# Editing an antibody against F420-non-reducing hydrogenase subunit D

Leucines and lysines ask different things of a binder: one favors burial away from water, while the other carries a charge that needs water or a polar partner. They sit side by side on a largely helical patch of this target, an F420-non-reducing hydrogenase iron-sulfur subunit D domain-containing protein from unclassified Theionarchaea.

Target sequence: MSKIVAFVCKWCARTGVELAEYEQFEYPEDFTVIYVNCTGRIDVQLILKTLEKVDGVLICGCHLGDDHYLNGNYKTLKKVLLTKKLLEQMGINPKRLRLEWISSTEAQKFTRITREMKREIDALRNE

Starting antibody Fv: VH: EVQLVQSGAEVKKPGSSVKVSCKASGGTSDEYGISWVRQAPGQGLEWMGVISETYRILNYAQKFQGRVTITADESTSTAYMELSSLRSEDTAVYYCARLQFLSDLLDYWGQGTLVTVSS VL: NFMLTQPHSVSESPGKTVTISCTRSSGSIGDNYVQWYQQRPGSAPTTVIYEGSKRPSGVPDRFSGSIDSSSNSASLTISGLKTEDEADYYCQSLGDRINSVVFGGGTKLTVL

Modelled complex:
Amino acid sequence: MSKIVAFVCKWCARTGVELAEYEQFEYPEDFTVIYVNCTGRIDVQLILKTLEKVDGVLICGCHLGDDHYLNGNYKTLKKVLLTKKLLEQMGINPKRLRLEWISSTEAQKFTRITREMKREIDALRNE
Amino acid sequence: EVQLVQSGAEVKKPGSSVKVSCKASGGTSDEYGISWVRQAPGQGLEWMGVISETYRILNYAQKFQGRVTITADESTSTAYMELSSLRSEDTAVYYCARLQFLSDLLDYWGQGTLVTVSS
Amino acid sequence: NFMLTQPHSVSESPGKTVTISCTRSSGSIGDNYVQWYQQRPGSAPTTVIYEGSKRPSGVPDRFSGSIDSSSNSASLTISGLKTEDEADYYCQSLGDRINSVVFGGGTKLTVL
Repeated sequence: MSKIVAFVCKWCARTGVELAEYEQFEYPEDFTVIYVNCTGRIDVQLILKTLEKVDGVLICGCHLGDDHYLNGNYKTLKKVLLTKKLLEQMGINPKRLRLEWISSTEAQKFTRITREMKREIDALRNE
Repeated sequence: EVQLVQSGAEVKKPGSSVKVSCKASGGTSDEYGISWVRQAPGQGLEWMGVISETYRILNYAQKFQGRVTITADESTSTAYMELSSLRSEDTAVYYCARLQFLSDLLDYWGQGTLVTVSS
Repeated sequence: NFMLTQPHSVSESPGKTVTISCTRSSGSIGDNYVQWYQQRPGSAPTTVIYEGSKRPSGVPDRFSGSIDSSSNSASLTISGLKTEDEADYYCQSLGDRINSVVFGGGTKLTVL
């Protein structure tokens, strides 16, 4: 069984994940969901240290809206892209790290992306 | 090697819409967005918005919110910018440019598309 | 968002040095990377400085960029001016809100 940590923004994405659990849109038990503040809890060092202990990391931020886009989401994208480049230099497959945007109404999306990522991580473990 | 090629010049009447295309070729990175920038005659550069299908980014400058629509077609590596309710003040050269997310640099620019709005 | 203010025009003789300033109206100039673009009439902009002080391949080392936090500004310096340097120059930074791009007003450089 793969071990995957999902860091989920506690504002928008948390509501969608909690709705999935309430409506029985189950996501794989391989996932441990950790709720974080969008701006303060997801940095490169946290991601790298987590990947030392687990097979995959999923970052779920709030959806990028029209004029409601936050610089925090763009900074999150930059950190994920930088981390993927570092993983490549370390000989680690960057597919072990995934970023998704999840709104409060997207419970089915969370179920879909977690199932997709589980299949991808399982394949990487089997090589 | 990286190239952004835009559609040709257009002459439009006030109140109409224009749709400019921007085809990207030669690059392999998906770490960028396609940004749209316009320049009225004798004026400076004005950012309009950015799209990235890979990272599901779509953002418009507040000034153009409600009048601009930016889309992309990954199968043809083409981005589109549509500006509606045209006014004479919208006469400008419209550029597409690649926005590198890590550096915030607009590293490659299209040749520009002149849109003239006149009665 | 903040504004980036540049002088409208500067002029200088061939062989001399010119500095073009880019002053940020609110927040810190050091919060985001500053880029510099050169634009000749009828042409698209091209990069001369990125990430505050780096030069793309093909840009001569007489072009340099710097950041001054005390004046809250970035500067483009061109030494050994050549007539081919005559162009419009724009600074650019990422905006504070809504993942926006902010351009300076542009500076027309004349080489007399």

Every structure and ranking here was a computer prediction of binding, not a measurement. Numbering is sequential along each chain. Antibody residues carry a VH or VL label, and unlabeled residues belong to the target. Each mutant was compared with the parent sequence, meaning the best design at that point.

## VH L102Y and VL R97L/N99Y

Combining VH L102Y in CDR-H3 with VL R97L/N99Y in CDR-L3 gave a mutant that ranked worse. Originally, VH L102 lay against K78, L81, L82 and K85, VL R97 grazed N71, and VL N99 rested on Y74. The mutant could not be placed reliably, so its contacts offered no explanation.

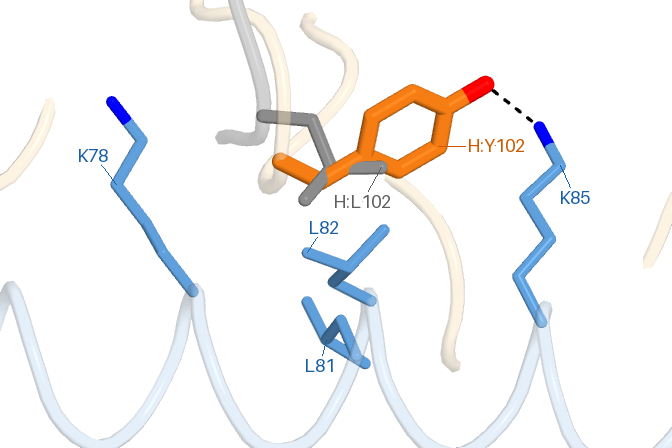
VH L102Y beside K78, L81, L82 and K85, with the old side chain gray, the new one orange and target residues blue. Only one of the repeated predictions is pictured each time, with dashes for its possible hydrogen bonds; the text goes by what most predictions agree on, which may be fewer bonds.

## VL N99I

VL N99I ranked better and entered the parent sequence. Both side chains packed against Y74, but a compact hydrocarbon probably suited that aromatic ring better than a polar amide did.

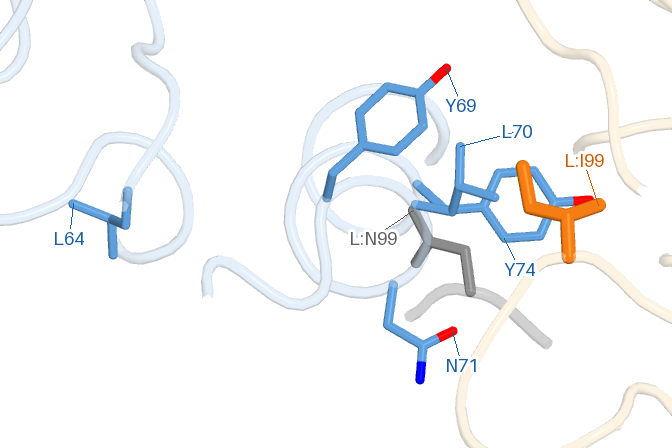
VL N99I with target L64, Y69, L70, N71 and Y74.

## VH F101M

With VH F101M in CDR-H3, the design ranked worse. The phenylalanine had nestled against Y74, L77 and L81, with backbone hydrogen bonds to Y74 and K78. Methionine yielded no dependable pose, perhaps because a flexible chain could not replace a broad, rigid ring.

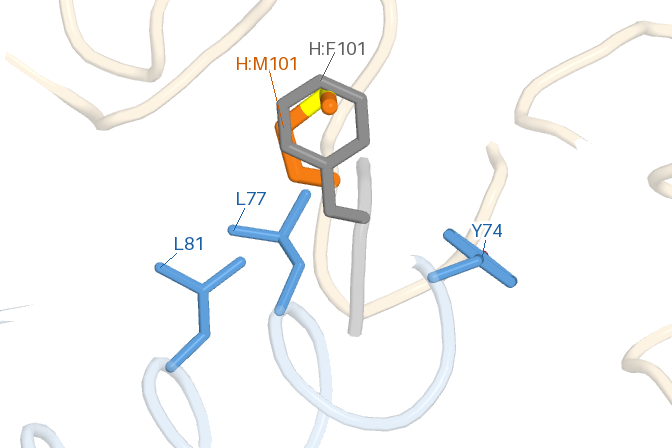
VH F101M with target Y74, L77 and L81.

## VH Y55F

Removing a CDR-H2 hydroxyl through VH Y55F also ranked worse. Tyrosine had leaned on L77, and phenylalanine kept that contact while adding L81 and a backbone hydrogen bond to W101. Elsewhere, VH E31 reached L81 and VH R56 formed a salt bridge with E100. These gains left the decline unexplained.

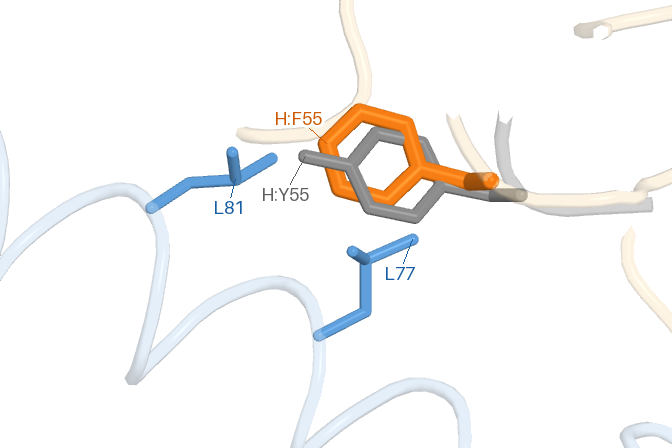
VH Y55F beside target L77 and L81.

## VL R97Y/I99A

The CDR-L3 pair VL R97Y/I99A ranked better and was carried forward. Where arginine had only brushed N71, VL Y97 packed against H68 and Y69, while VL A99 still met Y74. VL I98 gained a backbone hydrogen bond with H68 and contact with Y74, and VH N59 reached H68. Backbone hydrogen bonds from VH F101 to Y74 and VL D96 to N71 disappeared. A closer fit to the target loop may have outweighed those losses, though neither edit was tested alone.

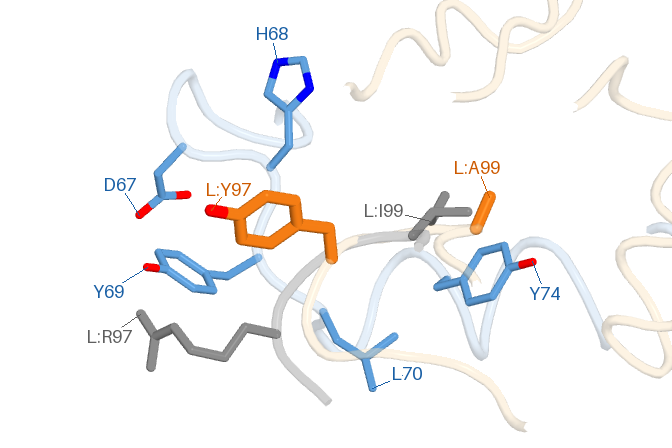
VL R97Y/I99A near D67, H68, Y69, L70 and Y74, with the old binder overlaid on the new pose.

## VH L99F/Q100Y and VL A99I

Adding VH L99F/Q100Y in CDR-H3 alongside VL A99I ranked better, giving a new parent sequence. VH F99 skimmed Y74 as leucine had, VH Y100 just reached K85 where glutamine had no stable partner, and VL I99 maintained the packing against Y74.

VH E31 settled against K85, and the backbone hydrogen bond of VH F101 moved from K78 to Y74. VH N59 lost H68, and VL Y97 lost Y69. Isoleucine may have covered Y74 more fully than alanine, but the credit could not be divided.

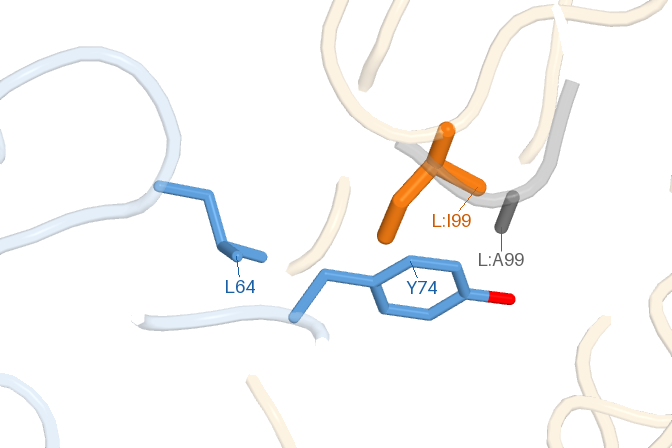
VL A99I with target L64 and Y74.

## VH R56Y/L102V

The VH R56Y/L102V mutant ranked worse. In CDR-H2, tyrosine removed a positive charge from beside K109 and R112, making only glancing contact with W101 and K109. In CDR-H3, valine retained L81 but gave up K78, L82 and K85. Its shorter reach plausibly cost more than any relief from repulsion.

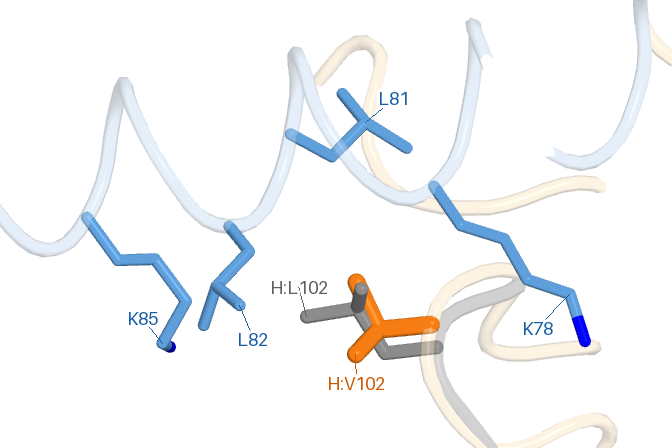
VH L102V with target K78, L81, L82 and K85.

## VH D30V and VL D96E

Pairing VH D30V in CDR-H1 with VL D96E in CDR-L3 ranked worse. VH D30 had lightly touched L81 and K84, whereas valine brushed only L81. VL E96 turned a faint contact with N71 into a backbone hydrogen bond. Losing an acid near K84 may have hurt, although that edit was not isolated.

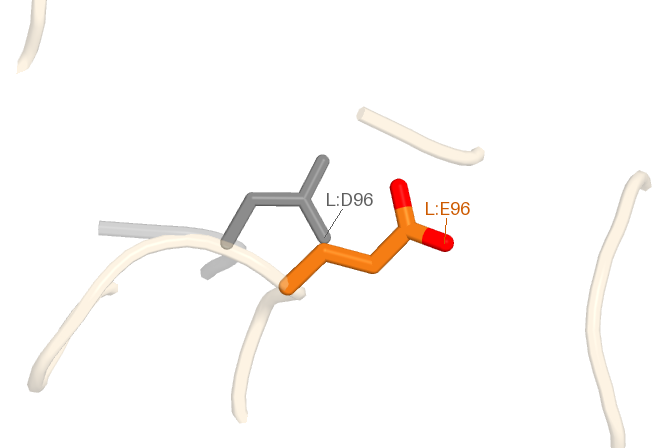
VL D96E, with no target residue near enough to draw.

## VH E31W/F101V

Together, VH E31W/F101V ranked far worse. The edits removed a CDR-H1 glutamate that both packed against K85 and paired with its charge, as well as the ring lying against Y74, L77 and L81. No trustworthy pose emerged, and either loss could have mattered.

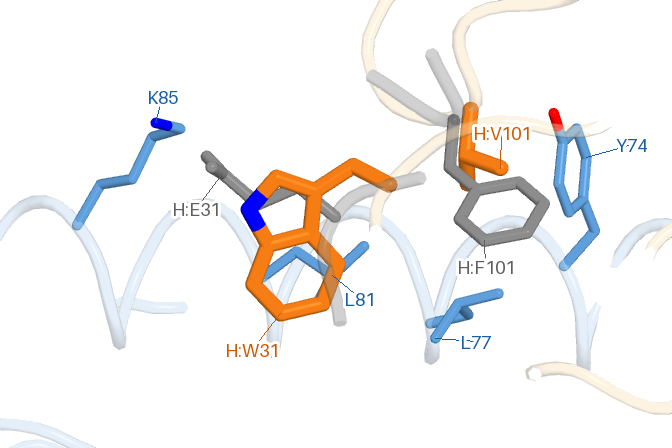
VH E31W/F101V with target Y74, L77, L81 and K85.

## VH F101V

On its own, VH F101V also ranked far worse, again without a reliable pose. This edit was therefore sufficient for a large drop. Valine is hydrophobic, but was probably too small to span Y74, L77 and L81.

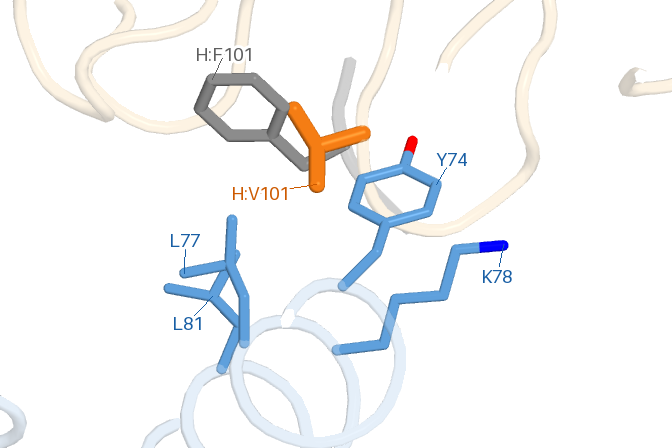
VH F101V with target Y74, L77, K78 and L81.

## VH Y55L and VL D96Q/I99L

A mutant carrying VH Y55L and VL D96Q/I99L ranked worse. VH L55 preserved contact with L77 and L81 and the backbone hydrogen bond to W101, but no longer reached target L99. VL Q96 lost the light touch on N71, while VL L99 stayed against Y74.

VH F101 also slipped off L81, and VH R56 paired with E100 while approaching the like-charged R98. Thinner hydrophobic packing was one possible cause of the decline.

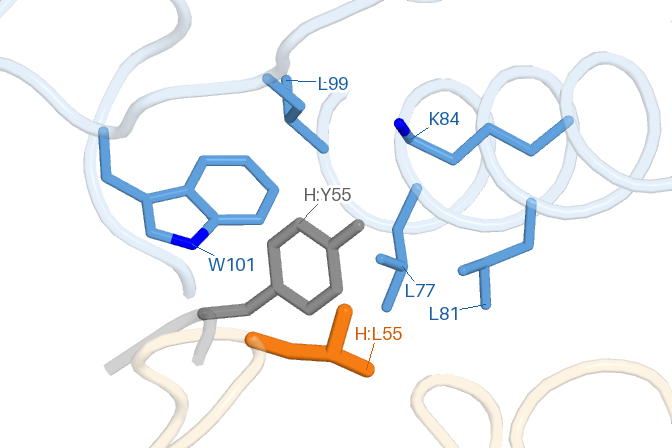
VH Y55L with target L77, L81, K84, L99 and W101.

## VH Y55L/R56D/F101G

The triple edit VH Y55L/R56D/F101G ranked far worse. Aspartate might have complemented K109 and R112, but both aromatic rings covering L77 and L81 were gone, and no credible pose remained. Given the earlier single edits at VH F101, glycine was a likely contributor.

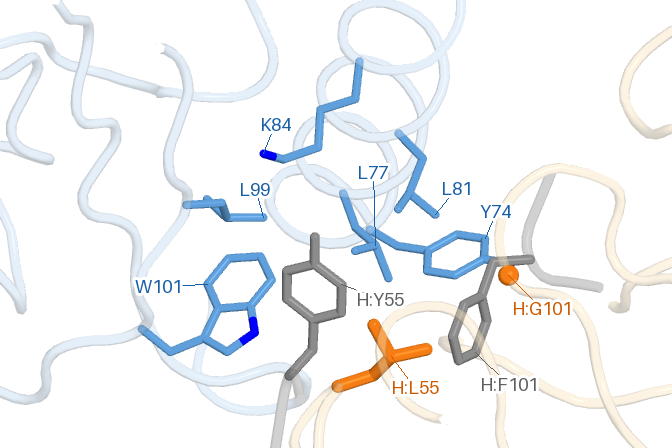
VH Y55L/F101G with target Y74, L77, L81, K84, L99 and W101.

## VH D30E/R56E/F99L

VH D30E/R56E/F99L ranked better and became the parent sequence. One carbon longer than aspartate, VH E30 turned marginal contacts with L81 and K84 into packing and a salt bridge to K84. VH E56 replaced repulsion near K109 with a salt bridge, despite lying close to the acidic E100. VH L99 remained at the fringe of Y74.

Backbone hydrogen bonds returned from VH F101 to K78 and VL D96 to N71, while VH E31 lost its packing against K85 but kept the salt bridge. Better charge matching probably helped, though no edit was tested separately.

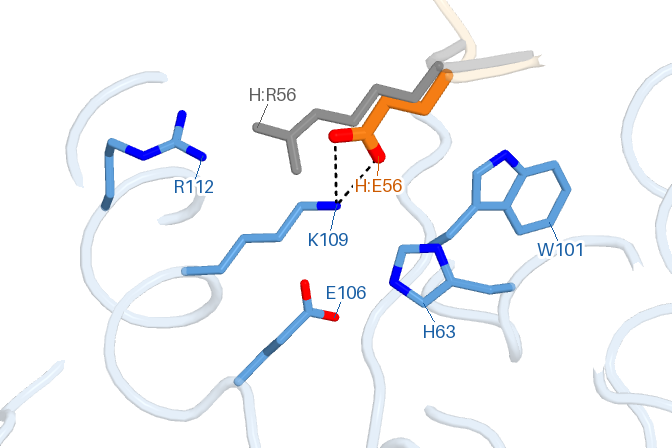
VH R56E with target H63, W101, E106, K109 and R112.

## VH E31K and VL D96Q

With VH E31K and VL D96Q, the design ranked worse. Lysine gave up the salt bridge to K85 and merely grazed L81, whereas VL Q96 kept the backbone hydrogen bond to N71. VH L102 also lost K85, and VH F101 lost its hydrogen bond to K78. The charge reversal seemed the likelier cause.

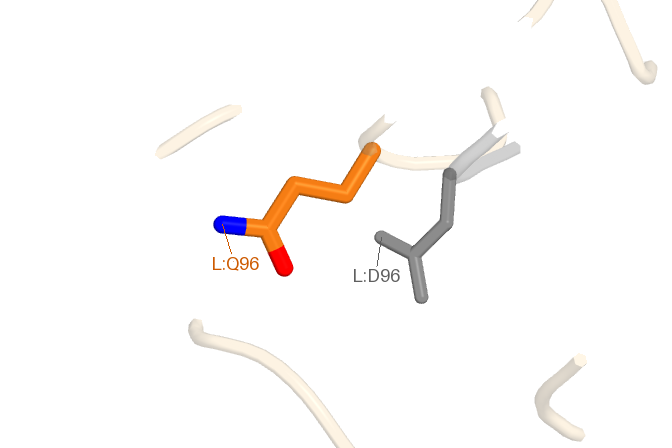
VL D96Q, with the old binder overlaid on the new pose and no target residue near enough to draw.

## What this target wants from a binder

The best design carried VH D30E/R56E/Q100Y and VL R97Y/N99I. It ranked far better than the start and had a confidently predicted interface.

Final sequence: VH: EVQLVQSGAEVKKPGSSVKVSCKASGGTSEEYGISWVRQAPGQGLEWMGVISETYEILNYAQKFQGRVTITADESTSTAYMELSSLRSEDTAVYYCARLYFLSDLLDYWGQGTLVTVSS VL: NFMLTQPHSVSESPGKTVTISCTRSSGSIGDNYVQWYQQRPGSAPTTVIYEGSKRPSGVPDRFSGSIDSSSNSASLTISGLKTEDEADYYCQSLGDYIISVVFGGGTKLTVL

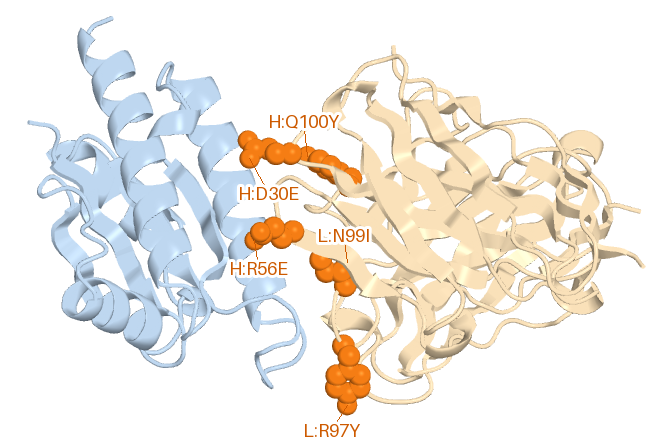
The final complex, with the target pale blue, the binder pale orange and side chains differing from the start as orange spheres.

The predictions favored a hydrophobic center, most clearly an aromatic ring at VH F101 against Y74, L77 and L81. Beside it, they preferred tyrosine at VH 55 and the reach of leucine at VH 102. In CDR-L3, they favored nonpolar VL I99 against Y74 and aromatic VL Y97, which ended up against L70, with backbone hydrogen bonds holding N71.

Around that center, the favored design matched acids to lysines: VH E30 to K84, VH E31 to K85, VH E56 to K109 and VH D104 to K78. None of these pairings was tested alone. The predictions argued against shrinking the central side chains or facing those lysines with positive charge, and above all against giving up the ring at VH F101.